# Designing a nanobody against an Actinomycetota toxin

The target is the toxin component of a toxin-antitoxin system from Actinomycetota, or possibly one domain of it.

Target sequence: MNVLGEVLVEPNALKHGLSPEEVRYAWDTPIACRQRNGQDDPPIWIAVGVLPDGRLAELVAFEDRQGRWRVFHAMTPPTKKFQRELRLNRR

Starting nanobody, numbered sequentially along the chain as the target is: QVQLVETGGGLVQAGGSLRLSCAASGNIFSINLMGWFRQAPGKQRELVAAINSNGITLYADSVKGRFTISRDNTKGSVYLQMNSLKPEDTAVYYCAAYTLESLPRGGGYWGRGTQVTVSS

All structures and outcomes here come from computational prediction, and none has been checked by experiment.

## The nanobody's CDR loops

The first step makes two substitutions in the nanobody, L to P at position 33 in CDR1 and Y to L at position 98 in CDR3. Together they are predicted to impair binding. Neither the variant nor the starting design can be placed reliably on the target, so there are no contacts to explain the result. The starting design remains the current lead.

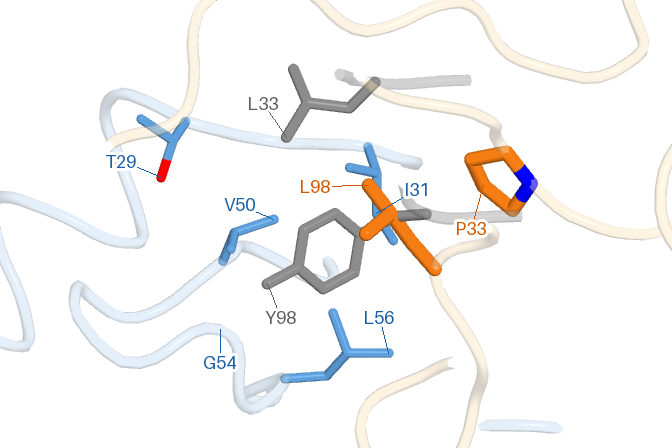
L to P at position 33 and Y to L at position 98, with old side chains in gray, new ones in orange, and target residues T29, I31, V50, G54 and L56 in blue. The close-ups each come from a single predicted structure, whose polar contacts are dashed; a bond that most other predictions lack is treated as absent in the text.

With N to Q at position 52, in CDR2, the modelled interaction gets much stronger. The nanobody now settles into a defined pose, with Q52 resting against P30 in a target loop. Glutamine keeps the amide of asparagine and adds a methylene, which may give it the reach to meet the proline ring. This variant becomes the current lead.

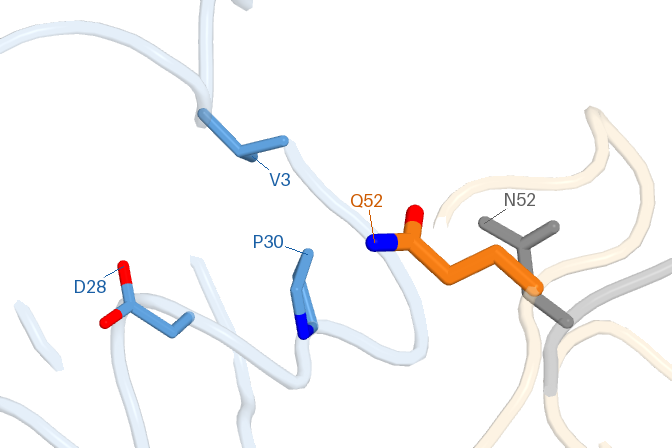
N to Q at position 52, with target residues V3, D28 and P30.

## Around the target's I31 and V50

Next come Y to Q at position 98 and P to S at position 104, both in CDR3. The pair is predicted to impair binding severely. In the current lead, Y98 lies against I31, V50 and L56, a hydrophobic patch on the target's strands, and hydrogen bonds to the backbone of the target's G54. P104 only grazes the target's Q83 and R87. The variant has no dependable pose. Losing the aromatic ring is a plausible cause, though removing proline could also loosen the loop.

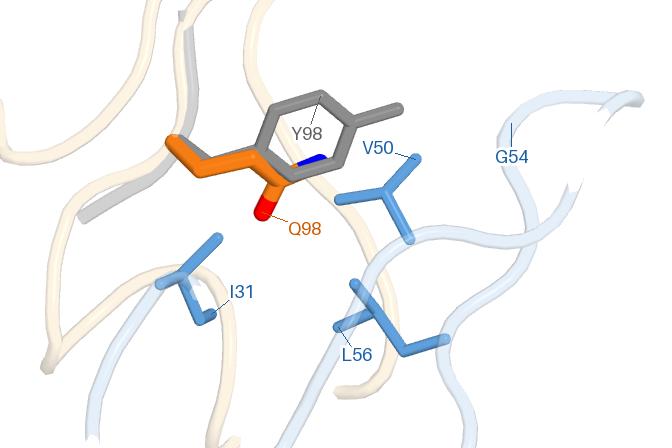
Y to Q at position 98, overlaid on the earlier design's pose, with target residues I31, V50, G54 and L56.

In CDR1, N to L at position 32 and L to M at position 33 make the modelled interaction much weaker. N32 sits against the target's I31 and hydrogen bonds to its backbone, whereas leucine has no polar group to offer and hardly reaches that residue. L33 covers the target's T29, I31 and V50, and methionine lets go of T29. Farther away, the nanobody's Q52, L58 and L103 lose touch with the target's P30, D28 and R87, respectively. Either substitution could be behind the disruption.

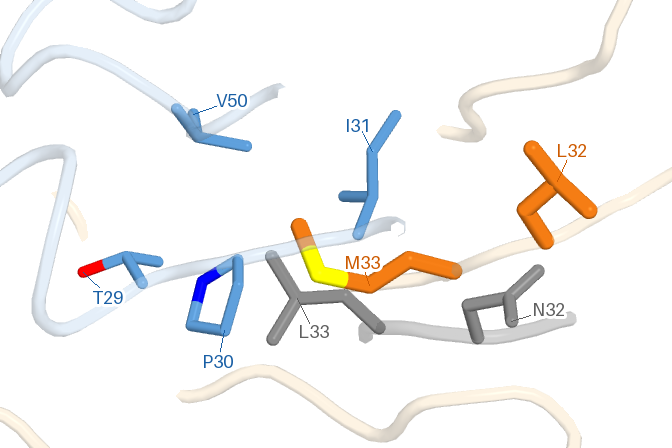
N to L at position 32 and L to M at position 33, with target residues T29, P30, I31 and V50.

Y to F at position 98, made alone, is predicted to impair binding. The ring still meets the target's I31, V50 and L56, but without the hydroxyl the hydrogen bond to G54 is gone. The nanobody's L103 also comes away from the target's I31 and R87. In this design, the hydroxyl may help hold CDR3 in place.

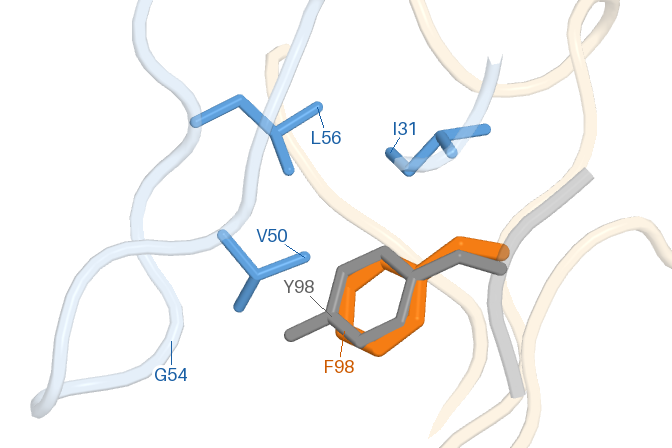
Y to F at position 98, with target residues I31, V50, G54 and L56.

The following step combines L to N at position 58, in CDR2, with Y to W at position 98, and the modelled interaction gets weaker. Tryptophan keeps the hydrophobic contacts of tyrosine and also bonds to the target's G54 backbone. L58 lies across the target's Y25, D28 and T29, while asparagine trades that coverage for a hydrogen bond to the backbone of P30. The nanobody adopts a different pose, which could reflect either the missing leucine or the bulkier ring.

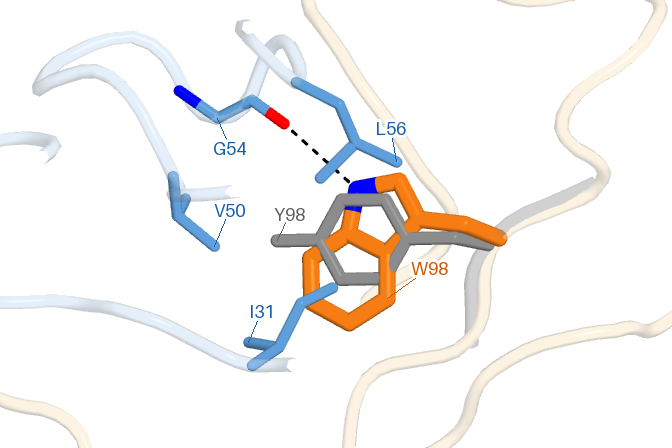
Y to W at position 98, with the old binder overlaid on the new pose and target residues I31, V50, G54 and L56.

Pairing L to S at position 33 with L to W at position 103 is predicted to impair binding heavily. Both leucines touch the target's I31, with L33 also covering T29 and V50, and CDR3's L103 reaching V48, Q83 and R87. The variant cannot be positioned with any certainty. Serine may leave too little nonpolar surface, tryptophan may be too large, or both.

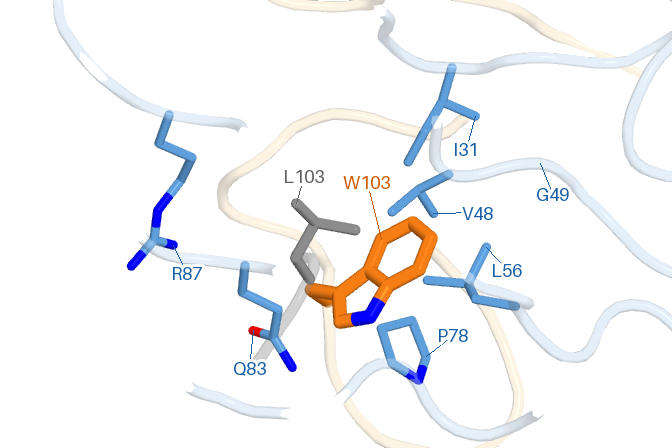
L to W at position 103, overlaid on the earlier design's pose, with target residues including I31, V48, Q83 and R87.

The modelled interaction also gets far weaker after N to R at position 32 and T to R at position 99, and no reliable pose emerges. In the current lead, N32 bonds to the backbone of the target's I31, while T99 in CDR3 just brushes that residue. Two long, positively charged side chains are probably hard to accommodate beside this hydrophobic spot, although their separate effects are unknown.

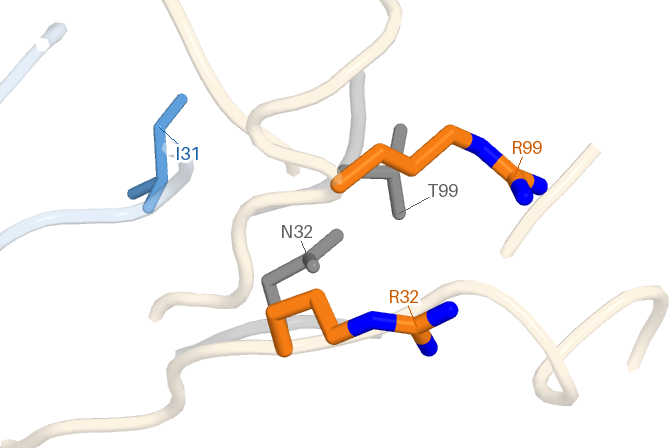
N to R at position 32 and T to R at position 99, overlaid on the earlier design's pose, with target residue I31.

On its own, Y to I at position 98 is predicted to impair binding sharply. Where tyrosine spans the target's I31, V50 and L56 and bonds to G54, isoleucine leaves the nanobody without a settled pose. Phenylalanine costs less in the same design, which suggests that this site needs the reach and flat face of a ring as well as hydrophobicity. The current lead still differs from the start only by Q52.

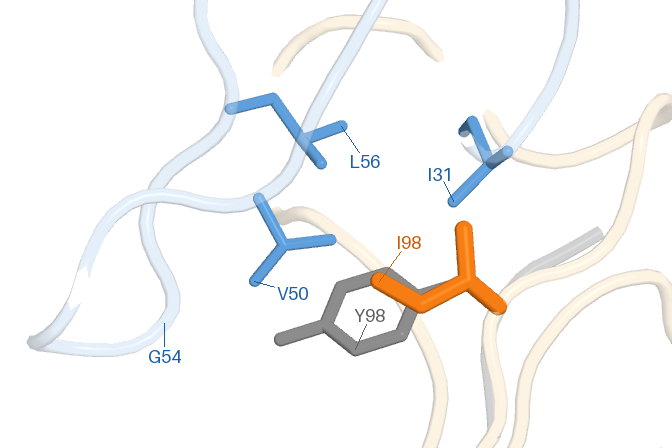
Y to I at position 98, overlaid on the earlier design's pose, with target residues I31, V50, G54 and L56.

## CDR3 beside the target's L56, and CDR1 nearby

G to T at position 107, in CDR3, is predicted to improve binding. Both residues make only glancing contact with the target's L56, and the nanobody's L103 loses its contact with the target's R87, so the contacts do not explain the gain. Threonine is less flexible than glycine and might steady the loop. T107 joins Q52 in the current lead.

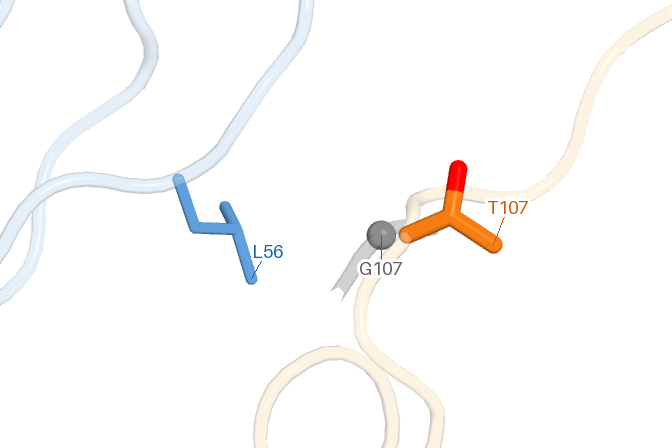
G to T at position 107, with target residue L56.

After L to G at position 33, the modelled interaction is much weaker. Glycine has no side chain to cover the target's T29, I31 and V50, and it makes no lasting contact. The nanobody's L47, L58 and L103 also separate from the target's P52, Y25 and I31, respectively. New hydrogen bonds, from the nanobody's G106 and T107 to the target backbone at L56 and G54, do not make up for this. L33 appears to support the seating of the wider interface.

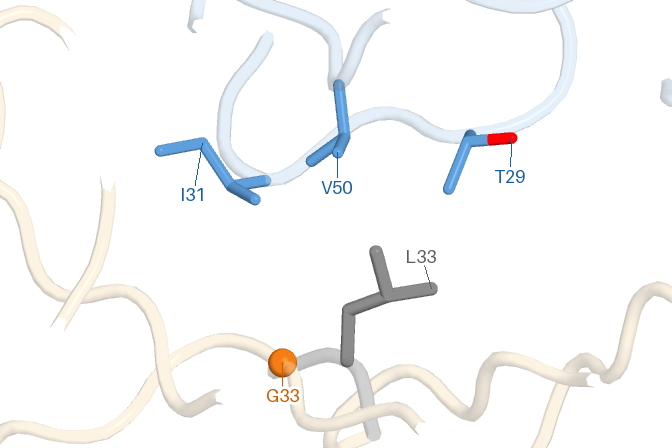
L to G at position 33, with target residues T29, I31 and V50.

For G to K at position 106, in CDR3, the prediction is a large impairment of binding, with no trustworthy pose. G106 only skims the target's L56, so lost contact is an unlikely explanation. There may be no room for a long, charged side chain, or the loop may need a backbone shape that glycine adopts most easily.

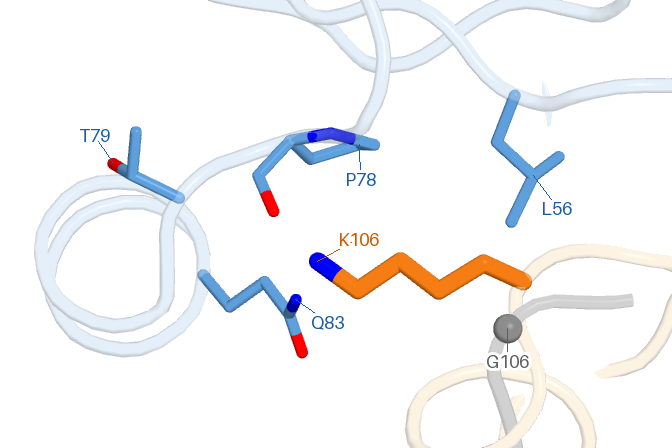
G to K at position 106, overlaid on the earlier design's pose, with target residues L56, P78, T79 and Q83.

## CDR2 and the target's N-terminal region

Combining L to N at position 58 with T to G at position 107 makes the modelled interaction far weaker. Asparagine hydrogen bonds to the target's T29 but gives up leucine's broad contact with Y25, D28 and T29. Position 107 still only grazes the target's L56. Meanwhile the nanobody's N32 loses its bond to the target's I31, and L103 slips off the same residue. Restoring glycine undoes an earlier predicted gain, so N58 cannot take all the blame.

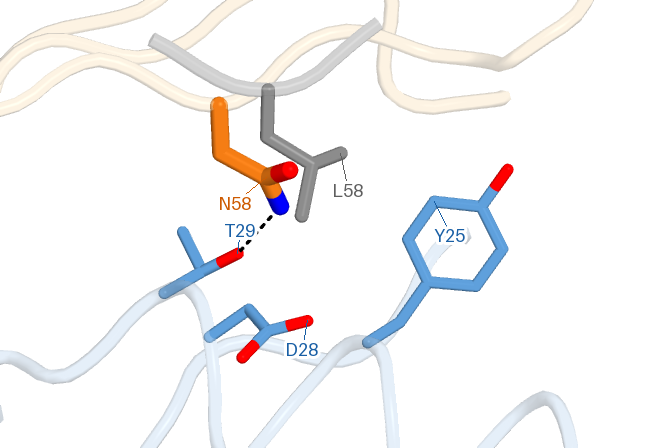
L to N at position 58, with target residues Y25, D28 and T29.

I to R at position 56, in CDR2, leaves predicted binding about the same. Both side chains lean on the target's V3, arginine presumably through its aliphatic stem. The nanobody's Q52 gains a hydrogen bond to the backbone of the target's P30, while L33 loses contact with the target's I31 and V50. These shifts may offset each other, and the current lead keeps I56.

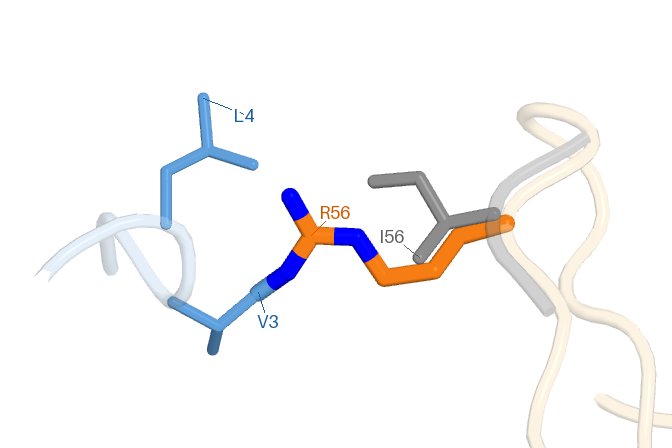
I to R at position 56, with target residues V3 and L4.

## CDR3 and the target's hydrophobic surface

When I to R at position 56 comes with L to I at position 103, the modelled interaction gets stronger. R56 now rests against the target's L4, and Q52 again bonds to the backbone of the target's P30. In the preceding design, L103 touches the target's I31, V48, Q83 and L86. Isoleucine keeps I31, V48 and Q83 and exchanges L86 for P78 and L88. Since R56 alone makes little difference, the gain probably comes from I103, whose branching nearer the backbone may fit this site better. Both substitutions enter the current lead.

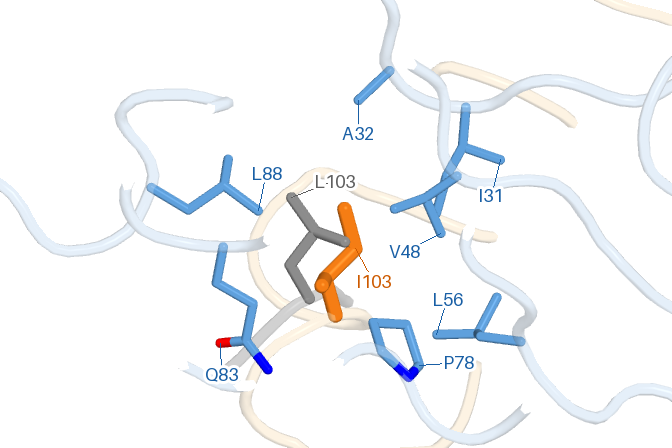
L to I at position 103, with target residues including I31, V48, P78, Q83 and L88.

I to N at position 103 is predicted to impair binding greatly. Asparagine is similar in size but polar, and isoleucine's snug fit against the target's I31, V48, P78, Q83 and L88 dwindles to a faint touch on Q83. The pose shifts, breaking the bond from the nanobody's N32 to the target's I31 and pulling L58 off the target's Y25 and D28. The nanobody's L100 finds the target's L86 and R87, and G106 forms a backbone bond with the target's L56, but these seem poor replacements for a hydrophobic anchor.

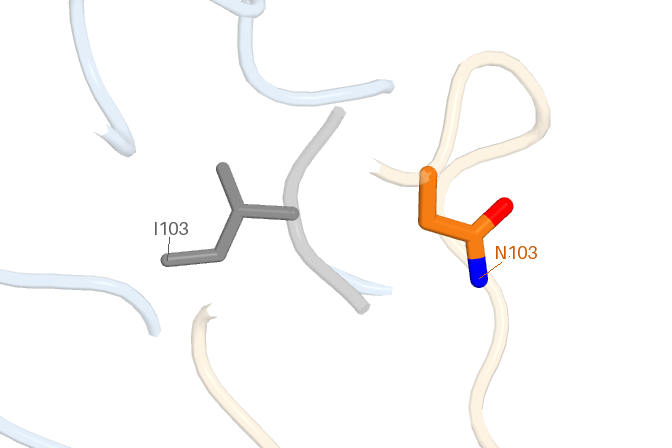
I to N at position 103, with the old binder overlaid on the new pose and no target residue near enough to be drawn.

Y to F at position 98, now made in a design carrying R56, I103 and T107, leaves the modelled interaction essentially unchanged. As before, the ring stays against the target's I31, V50 and L56 and the bond to G54 disappears. This time position 103 holds on to its contacts, so the newer design may depend less on the hydroxyl. The current lead keeps Y98.

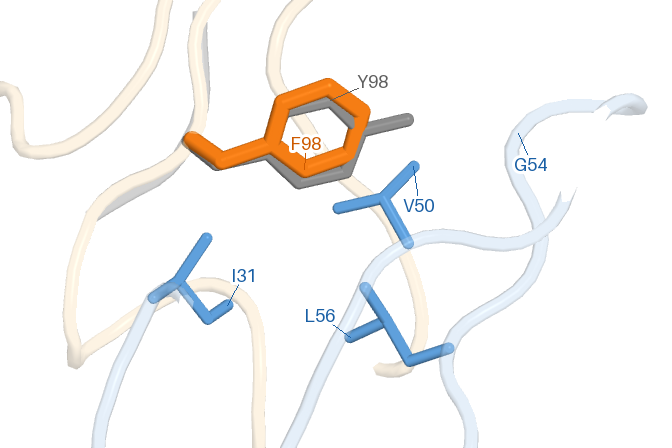
Y to F at position 98, with target residues I31, V50, G54 and L56.

## What this target wants from a binder

The best design carries N to Q at position 52, I to R at position 56, L to I at position 103 and G to T at position 107. Its interface is modelled with confidence, and it is predicted to bind far more strongly than the starting nanobody.

Final sequence: QVQLVETGGGLVQAGGSLRLSCAASGNIFSINLMGWFRQAPGKQRELVAAIQSNGRTLYADSVKGRFTISRDNTKGSVYLQMNSLKPEDTAVYYCAAYTLESIPRGTGYWGRGTQVTVSS

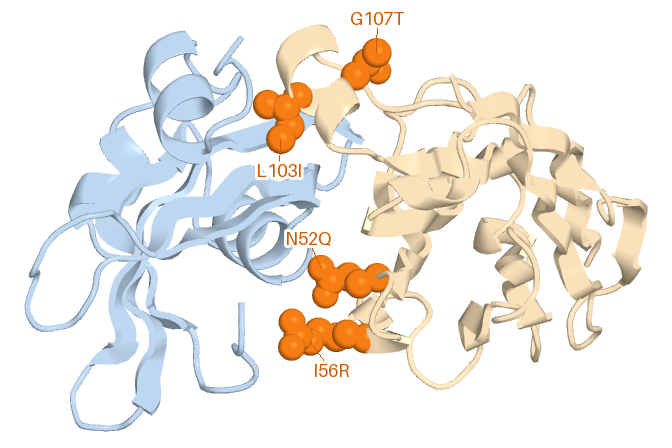
The whole final complex, with the target in pale blue, the nanobody in pale orange, and side chains that differ from the start as orange spheres.

The predictions favor close hydrophobic coverage of the target's I31, V48, V50 and L56. On the nanobody, that means leucine at position 33, an aromatic ring at 98 and a branched aliphatic side chain at 103, preferably isoleucine. Tyrosine is the safest ring at 98, since the value of its hydrogen bond depends on the rest of the design.

Around this core, they favor glutamine at 52 to meet the target's P30, threonine at 107 and glycine at 106. Position 56 accepts isoleucine or arginine. N32, which bonds to the target's I31 backbone, and L58, which lies across its Y25, D28 and T29, look worth keeping, though neither is changed in isolation. The untested framework contributes too: the nanobody's F37, R45, L47 and W110 meet the target's stretch from P52 to G54, with backbone hydrogen bonds to P52 and D53.

The predictions argue against stripping the side chain from position 33, dropping the ring at 98, making 103 polar or placing lysine at 106. They also warn against trading broad hydrophobic contact for new hydrogen bonds, because every variant that does so here is expected to bind more weakly.